Editing an antibody against a DUF2442 domain-containing protein

The target is a DUF2442 domain-containing protein from Gammaproteobacteria: MTLPKVSTVIAKPGYILVLKFTDGKTGEVCIAESLHGPLFEPLRKPENFLLAAVDDFGAVYWPLPECNHTPDYAPDALYRMLG

The starting antibody Fv, numbered sequentially along each chain, is: VH: QVQLVQSGAEVKKPGSSVKVSCKASGGSVSTTPVSWVRQAPGQGLEWMGWIFPDLDLTNYAQKFQGRVIITADESSNTAYMELNSLKSEDTAVYYCAKTDDDLWDSLGRDGALIFDIWGQGTMVTVSS VL: DIVLTQTPLSLPVSLGDQASISCRSSQSLLRGKDDSYLHWYLQKPGQSPKLLIYKASNRFSGVPDRFSGSGSGTDFTLKISRVEAEDLGVYFCSQSLTIQSMTFGAGTKLELK

This is the structural model for those sequences.
């Protein structure tokens, strides 16, 4: 079983990620309930949330300026959220 | 390698609508966003919105929300931009533009719009 | 919206001159520490725009090395080391910090004196 990898992410208002995985699966997930604690709370600001990108490992991350730690989200967790 | 070929020039009356087509060849209309950008005579460039057919997703610039409809027909590999309730200030050259798949894969994991492929432009003239 | 201010709006040159065009953003265009999402296009008369520089300093394939981009955050420069006749036209900067909104500068017309 190959671990899921995100190939494309588009962030939408309302804390929604539109995802395409390398296996062709697509869908939307809302991660609003994940946006708490020091790492993820900055993503409550829409200008930060909309910066979502995919790293070299197929995970979603947010390249925030001036942050010491970059929030990321595991692709297998996102894959499971699509059902 | 990917080419975008647009439909021909149009002359329209105020209050009417125009629908411009953008056919892709040498690649897919679906795998990266297709954007529409317009340029009034002697003026700069103005982004109108995009469609990302693989994600079934559209996005419109606020200025055009409610007047623009961007669609795609994957079977004909063609995107469309429809602008309604035309006014004389809508007189412009309308371009479709996109990011090539190779560039998108090297850059587009972060979702940036960088246009290395442009259609030839379609002049739309709105006059009474 | 993120506003891009280009200066000058018109740049008269002689062939062989060095040319420099500025683009200033109303907001930082950084993602992370190093990447600024500011791009440069050239539109020659009667043609579609063509990509020259992406992400501030990366020359697009086939663009001559006399073109260079620099800057970070809010202040950006496009330089042409020796202007040739084929370089004449209008230069636009653009930003694509997020896919939700894209804007262009007003353009700089590079023209012969």
């Amino acid at each position: 079983m190959t671990l899921p990898k995100v190939s494309t992410v588009i962030a939408k208002p309302g804390y929604i990620l539109v995802l395409k995985f390398t296996d062709g699966k697509t869908g939307e997930v809302c991660i609003a309930e994940s946006l708490h604690g020091p790492l993820f709370e900055p993503l409550r600001k829409p200008e930060n949330f909309l910066l979502a990108a995919v790293d070299d490992f197929g995970a979603v991350y947010w390249p925030l300026p001036e942050c010491n730690h970059t929030p990321d989200y595991a692709p297998d967790a996102l894959y499971r959220m699509l059902g | 390698q990917v080419q975008l070929v647009q439909s021909g020039a149009e002359v329209k009356k105020p209050g009417s609508s125009v629908k411009v087509s953008c056919k892709a060849s040498g690649g897919s209309v679906s795998t990266t966003p297709v954007s529409w950008v317009r340029q009034a005579p002697g003026q700069g460039l103005e982004w109108m919105g995009w469609i990302f057919p693989d994600l079934d997703l559209t996005n419109y610039a606020q200025k055009f929300q409610g007047r623009v409809i961007i669609t795609a027909d994957e079977s004909s590999n063609t995107a469309y931009m429809e602008l309604n309730s035309l006014k004389s200030e809508d007189t412009a050259v309308y371009y479709c533009a996109k990011t090539d798949d190779d560039l998108w894969d090297s850059l587009g994991r972060d979702g940036a719009l960088i246009f290395d492929i442009w259609g030839q432009g379609t002049m739309v003239t709105v006059s009474s | 919206d993120i506003v891009l201010t280009q200066t000058p709006l018109s740049l008269p040159v002689s062939l062989g001159d060095q040319a420099s065009i500025s683009c200033r953003s109303s907001q930082s265009l950084l993602r992370g520490k190093d990447d600024s999402y500011l791009h440069w296009y050239l539109q020659k008369p009667g043609q579609s725009p063509k990509l020259l520089i992406y992400k501030a300093s990366n020359r697009f394939s086939g663009v001559p090395d006399r073109f260079s981009g620099s800057g970070s955050g809010t202040d950006f420069t496009l330089k042409i080391s020796r202007v040739e006749a084929e370089d004449l036209g209008v230069y636009f900067c653009s930003q694509s910090l997020t896919i939700q909104s894209m804007t262009f500068g007003a353009g700089t017309k590079l023209e012969l004196k």

All structures here are computational predictions, and every outcome is calculated from the modelled interface rather than measured.

Problem 1. Heavy-chain D110 rests on target A53, while light-chain Q100 hydrogen-bonds to the backbone of target A11 and touches L50. What does heavy-chain D110G with light-chain Q100Y do?

Solution. Predicted affinity increases, and this variant becomes the parent for further edits. The tyrosine keeps the glutamine's contacts and adds packing against target A11. The glycine only grazes the target, but neighbouring heavy-chain G108 and R109 gain backbone hydrogen bonds to target V54 and V9, respectively. Glycine's flexibility may let this CDR-H3 loop settle against the target's strands, though either edit could supply the gain.

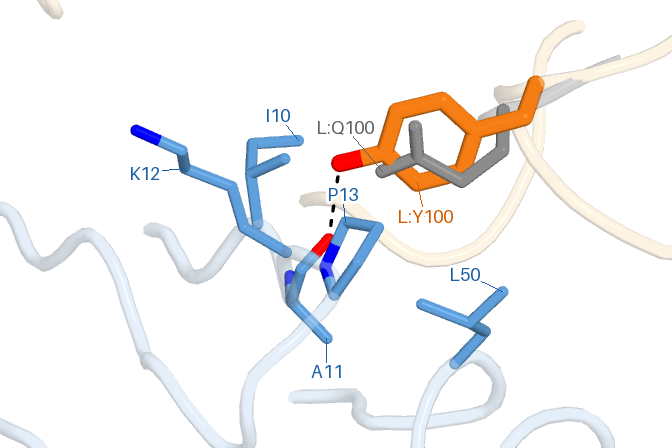
Light-chain Q100Y near target A11 and L50, with the old side chain gray, the new one orange and the target blue. The close-ups each come from a single predicted structure, whose polar contacts are dashed; the text counts only contacts that most of the models share.

Problem 2. Heavy-chain D102 has no stable contact, G108 bonds to target V54, R109 bonds to target V9 and touches S7 and V54, and G110 skims the surface. How does heavy-chain D102E/G108D/R109K/G110V fare?

Solution. The calculation disfavors it, so the parent stays. The aspartate adds a hydrogen bond to target Y61 and the valine meets A52 and A53, but the lysine lacks the backbone bond to V9. That pairing may matter more than the added contacts.

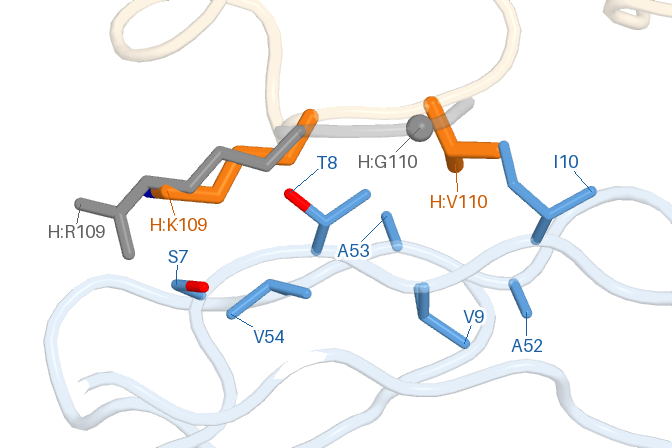
Heavy-chain R109K/G110V beside target S7, V9, A52, A53 and V54.

Problem 3. Light-chain L30 grazes target P65, and light-chain Y100 bonds to target A11 while lying against L50. What follows from light-chain L30R/Y100T?

Solution. Predicted affinity decreases sharply. The arginine remains peripheral, while the threonine loses the hydrogen bond and scarcely reaches target A11 or L50. It is probably too short to replace tyrosine.

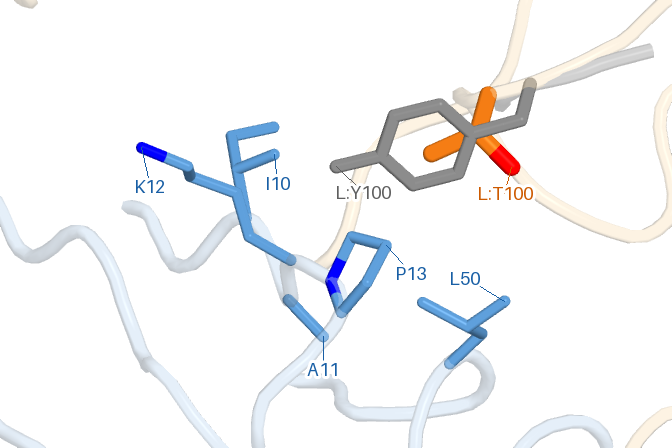
Light-chain Y100T beside target A11 and L50.

Problem 4. Heavy-chain F52 covers target T8 and I10, and light-chain T98 brushes target L50 and L51. What if heavy-chain F52W accompanies light-chain T98W?

Solution. The predicted effect is strongly negative. Light-chain W98 reaches target A11, K12, P13, P46 and L50, but the antibody shifts. Heavy-chain W52 lacks the contact with target T8, and heavy-chain L55 and L57 both leave target I10. The added bulk seems to displace existing hydrophobic packing.

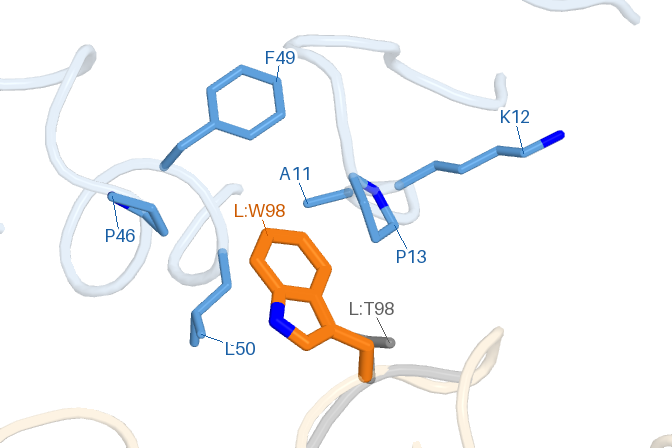
Light-chain T98W near target P13, P46 and L50, with the old binder overlaid on the new pose.

Problem 5. Heavy-chain D54 forms a salt bridge with target K20, and light-chain Y100 bonds to the backbone of target A11. How do the conservative edits heavy-chain D54E and light-chain Y100F perform together?

Solution. They are predicted to diminish binding greatly. The salt bridge survives, although heavy-chain L55 trades target I10 and K20 for T26. Phenylalanine contacts target I10, A11 and L50 but has no hydroxyl for the hydrogen bond. Both the missing bond and the leucine's altered packing may contribute.

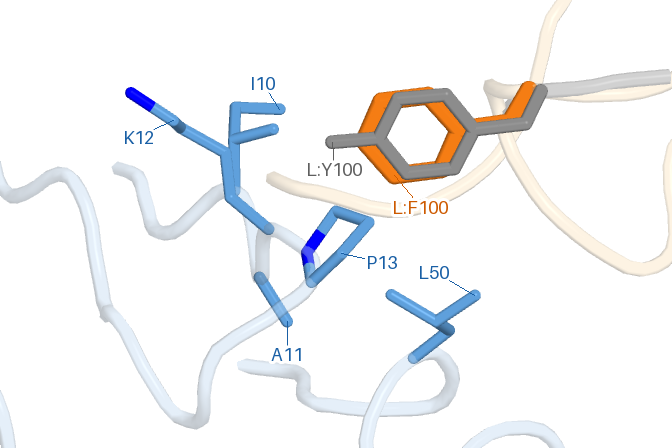
Light-chain Y100F with target I10, A11 and L50.

Problem 6. Heavy-chain R109 lies along target S7 and V54 and pairs with the V9 backbone, while heavy-chain G110 makes only glancing contact. What does heavy-chain R109E/G110P do?

Solution. It is computed to be unfavorable. The glutamate touches target I10 and A53 instead, the proline finds no lasting contact, and the loop's backbone bonds to V9 and V54 disappear. Proline's rigidity may prevent the shape those bonds require.

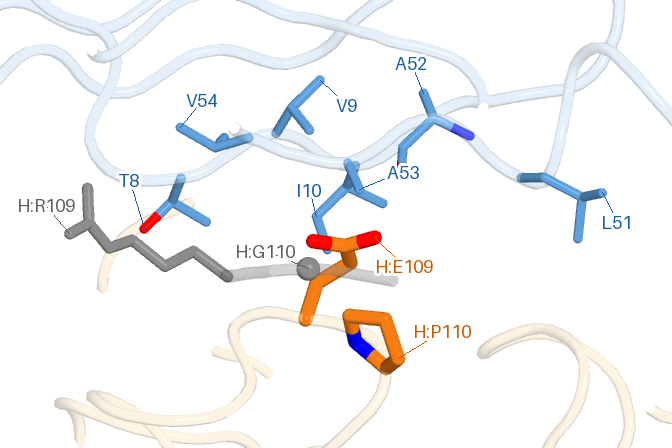
Heavy-chain R109E/G110P near target V9, I10, A53 and V54.

Problem 7. Heavy-chain F52 sits against target T8 and I10, and light-chain Y100 against target A11 and L50. What comes of heavy-chain F52Y with light-chain Y100N?

Solution. The calculation strongly disfavors the pair. The new tyrosine adds a hydrogen bond to target T8, but the asparagine loses the A11 bond and nearly all packing. As with threonine, insufficient reach is a likely cause.

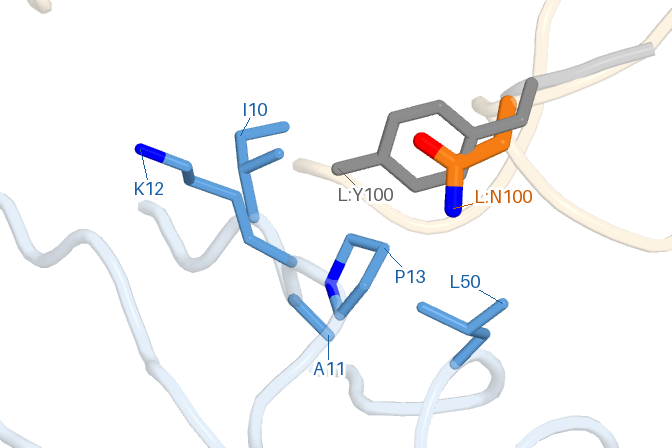
Light-chain Y100N beside target A11 and L50.

Problem 8. Light-chain T98 lightly touches target L50 and L51, and light-chain Y100 bonds to target A11. How does light-chain T98I/Y100W compare with the parent?

Solution. It is predicted to boost binding, and both edits carry forward. Isoleucine settles against target L50. Tryptophan spans target I10, A11 and K12 and preserves the A11 bond, presumably through its ring NH. Heavy-chain W104 also gains a hydrogen bond to target T8. Adding nonpolar surface while retaining a donor plausibly explains the result.

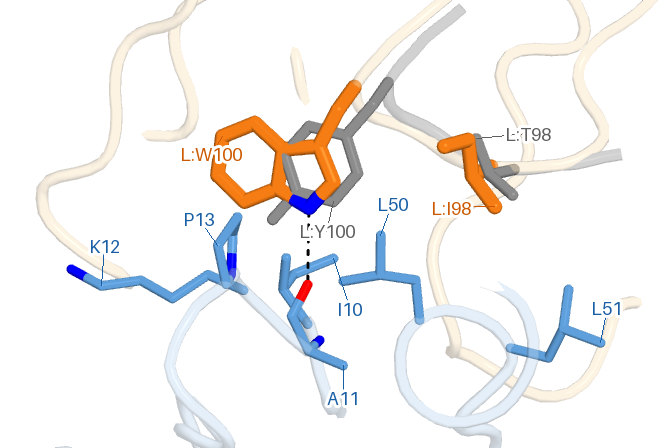
Light-chain T98I/Y100W with target I10, A11, K12 and L50.

Problem 9. In CDR-H2, heavy-chain L55 and L57 both contact target I10 and V18, and the former also meets K20. What is the effect of heavy-chain L55M/L57F?

Solution. Predicted affinity decreases. Methionine gains target T8 and L19 but leaves I10, while phenylalanine exchanges V18 for K12. Heavy-chain W104 loses its bond to target T8. Despite new contacts elsewhere, the leucines appear to fit this patch better.

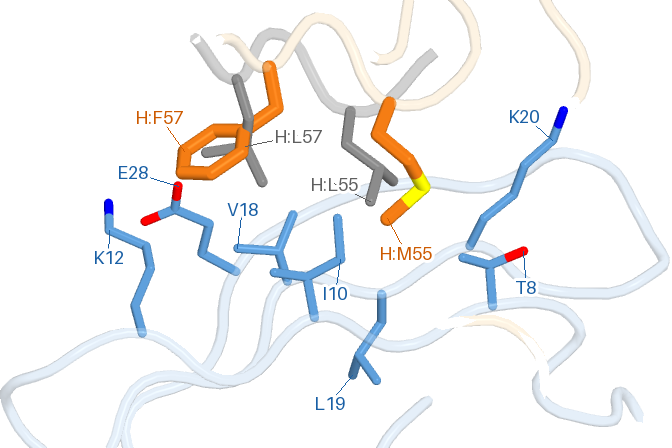
Heavy-chain L55M/L57F over target I10, K12, V18 and K20.

Problem 10. Heavy-chain F52 lies over target T8 and I10, and light-chain L30 just reaches target P65. What happens with heavy-chain F52V and light-chain L30Q?

Solution. The predicted effect is negative. Glutamine makes fuller contact with target P65, but valine loses T8 and only brushes I10. The small side chain probably leaves uncovered a surface that the ring buries.

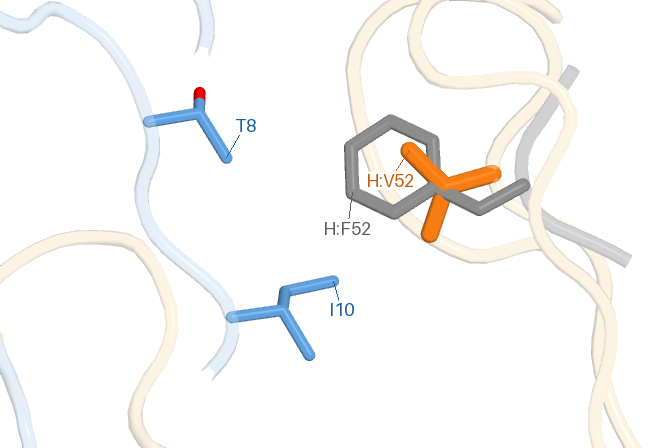
Heavy-chain F52V beside target T8 and I10.

Problem 11. Heavy-chain G110 skims target V9, I10 and A52. Light-chain L30 grazes target P65, while light-chain R31 and L97 share target L51, with the arginine also on P63. How does heavy-chain G110A with light-chain L30I/R31K/L97F fare?

Solution. This variant is disfavored by the calculation. Alanine meets target A53, but lysine retains only L51, and neither isoleucine nor phenylalanine holds a contact. Thinner packing around target L51 and P63 may be responsible.

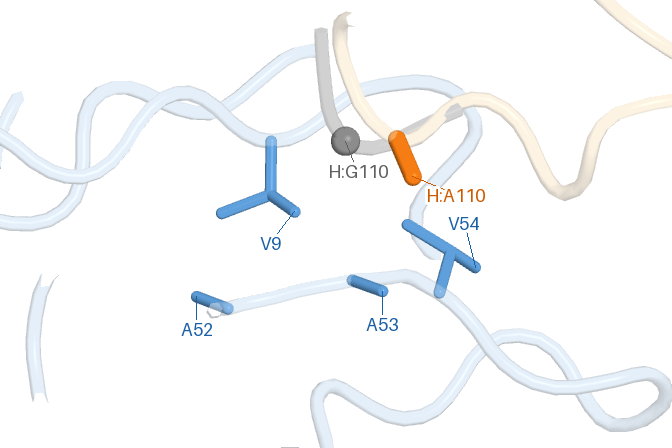
Heavy-chain G110A near target V9, A52 and A53.

Problem 12. Heavy-chain L57 touches target I10 and V18, and light-chain I99 also meets target I10. What do heavy-chain L57G and light-chain I99F do together?

Solution. They are computed to be highly unfavorable. Phenylalanine still reaches target I10, but glycine gives up the leucine's contacts. The CDR-H3 backbone bonds also rearrange, with heavy-chain R109 pairing with target V54 instead of V9. Lost hydrophobic cover and altered pairing are both plausible costs.

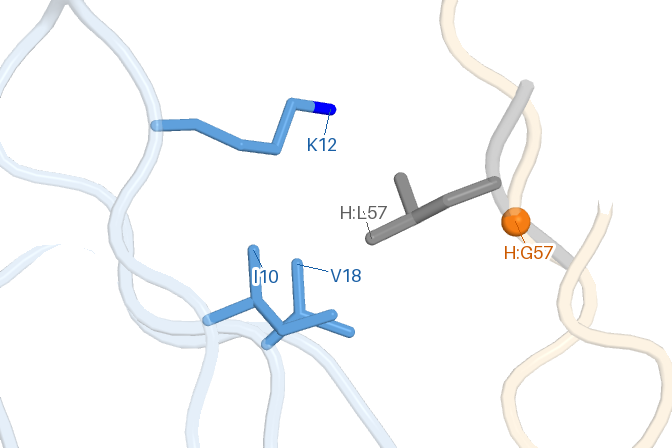
Heavy-chain L57G with target I10, K12 and V18.

Problem 13. Heavy-chain D102 and D105 have no stable target contact, and heavy-chain G111 grazes target V9 and I10. Light-chain W100 spans target I10 to K12 and bonds to A11. What follows from heavy-chain D102E/D105P/G111N with light-chain W100Y?

Solution. The calculation favors this variant, making it the new parent. Asparagine lies against target I10 and hydrogen-bonds to the backbones of A11 and A52. Tyrosine keeps its position's A11 bond and touches target P13 and L50, while light-chain I99 leaves target I10. The compact amide bridging separate target segments is a likely benefit, but its contribution is not isolated from the other edits.

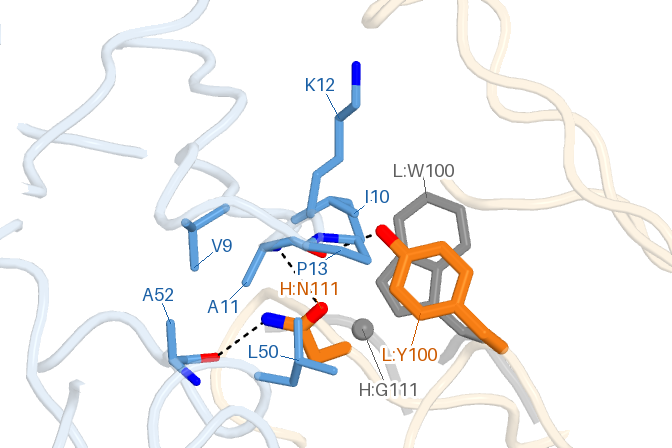
Heavy-chain G111N and light-chain W100Y among target I10, A11, P13, L50 and A52.

Problem 14. Heavy-chain G110 passes close to target V9, I10 and A52, and light-chain R31 rests on target L51 and P63. What if heavy-chain G110F joins light-chain R31Y?

Solution. A large decrease in predicted affinity follows. Phenylalanine meets target I10, and tyrosine keeps the arginine's contacts while bonding to the L51 backbone. However, heavy-chain W104 loses its bond to target T8, and heavy-chain R109 leaves target S7. A ring in place of glycine may distort the loop.

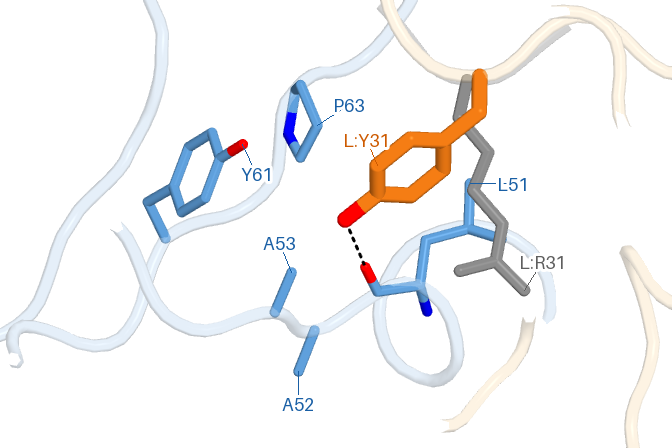
Light-chain R31Y beside target L51 and P63.

Problem 15. Heavy-chain D54 pairs with target K20, and heavy-chain N111 links the backbones of target A11 and A52. How does heavy-chain D54E/N111R perform?

Solution. It is predicted to diminish binding substantially. The salt bridge persists, but arginine touches target A53 without making the asparagine's hydrogen bonds, perhaps because it is too long. As in the earlier variant with this glutamate, heavy-chain L55 leaves target I10 and gains T26, suggesting that the longer acid disturbs its neighbour.

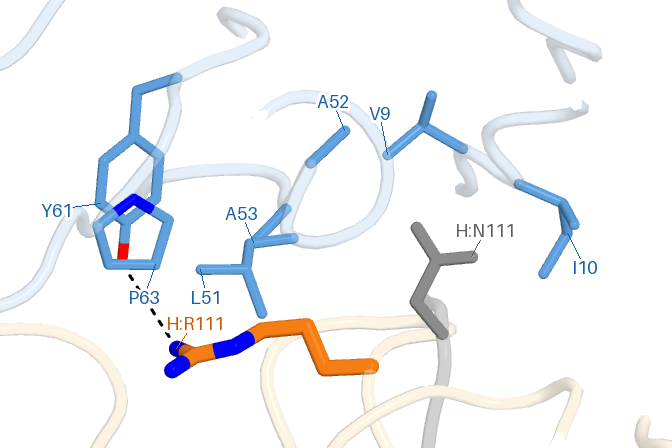
Heavy-chain N111R near target I10, A52 and A53.

Problem 16. Heavy-chain L55 contacts target I10, V18 and K20, while heavy-chain G110 brushes target V9, I10 and A52. What does heavy-chain L55V/G110Y do?

Solution. The predicted effect is strongly negative. Valine retains only target V18, and tyrosine merely grazes A53 and Y61. Heavy-chain R109 gains a salt bridge to target D56 but switches its backbone bond from V9 to V54, which heavy-chain G108 releases. Reduced packing and a rearranged loop probably outweigh the gains.

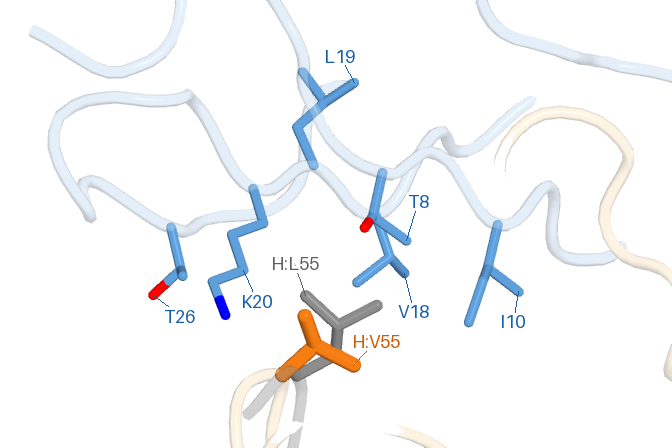
Heavy-chain L55V with target I10, V18 and K20.

The best design overall is variant 13, whose predicted binding is far better than the start's and whose interface is modelled with confidence. It carries heavy-chain D102E/D105P/D110G/G111N and light-chain T98I/Q100Y.

Its sequence is: VH: QVQLVQSGAEVKKPGSSVKVSCKASGGSVSTTPVSWVRQAPGQGLEWMGWIFPDLDLTNYAQKFQGRVIITADESSNTAYMELNSLKSEDTAVYYCAKTDDELWPSLGRGNALIFDIWGQGTMVTVSS VL: DIVLTQTPLSLPVSLGDQASISCRSSQSLLRGKDDSYLHWYLQKPGQSPKLLIYKASNRFSGVPDRFSGSGSGTDFTLKISRVEAEDLGVYFCSQSLIIYSMTFGAGTKLELK

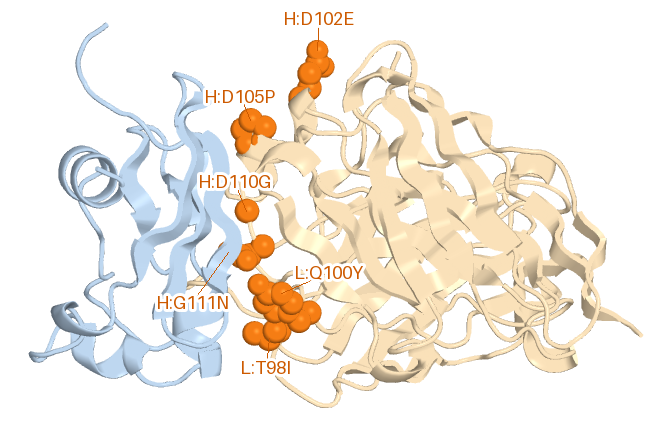
The final complex, with the target pale blue, the binder pale orange and side chains that differ from the start as orange spheres.

Against this target, the predictions favor hydrogen bonds to exposed backbone, surrounded by well-fitted hydrophobic packing. Light-chain position 100 does best with an aromatic donor, tyrosine or tryptophan, that reaches target A11. Heavy-chain G108 and R109 pair with target V54 and V9, flexible glycine is preferred at heavy-chain 110, and asparagine at heavy-chain 111 links target A11 and A52.

Around these bonds, the favored designs keep heavy-chain F52, L55 and L57 over target T8, I10 and V18, with heavy-chain D54 paired to target K20 and heavy-chain W104 bonded to target T8. Light-chain R31, L97 and I98 cover target L50, L51 and P63.

The calculation disfavors variants that enlarge heavy-chain G110, resize the CDR-H2 contacts, put tryptophan at light-chain 98, or leave light-chain 100 too short or without a donor. Because every variant combines edits, these preferences are inferences, but extra contacts repeatedly fail to raise predicted affinity when backbone bonds or central packing are lost.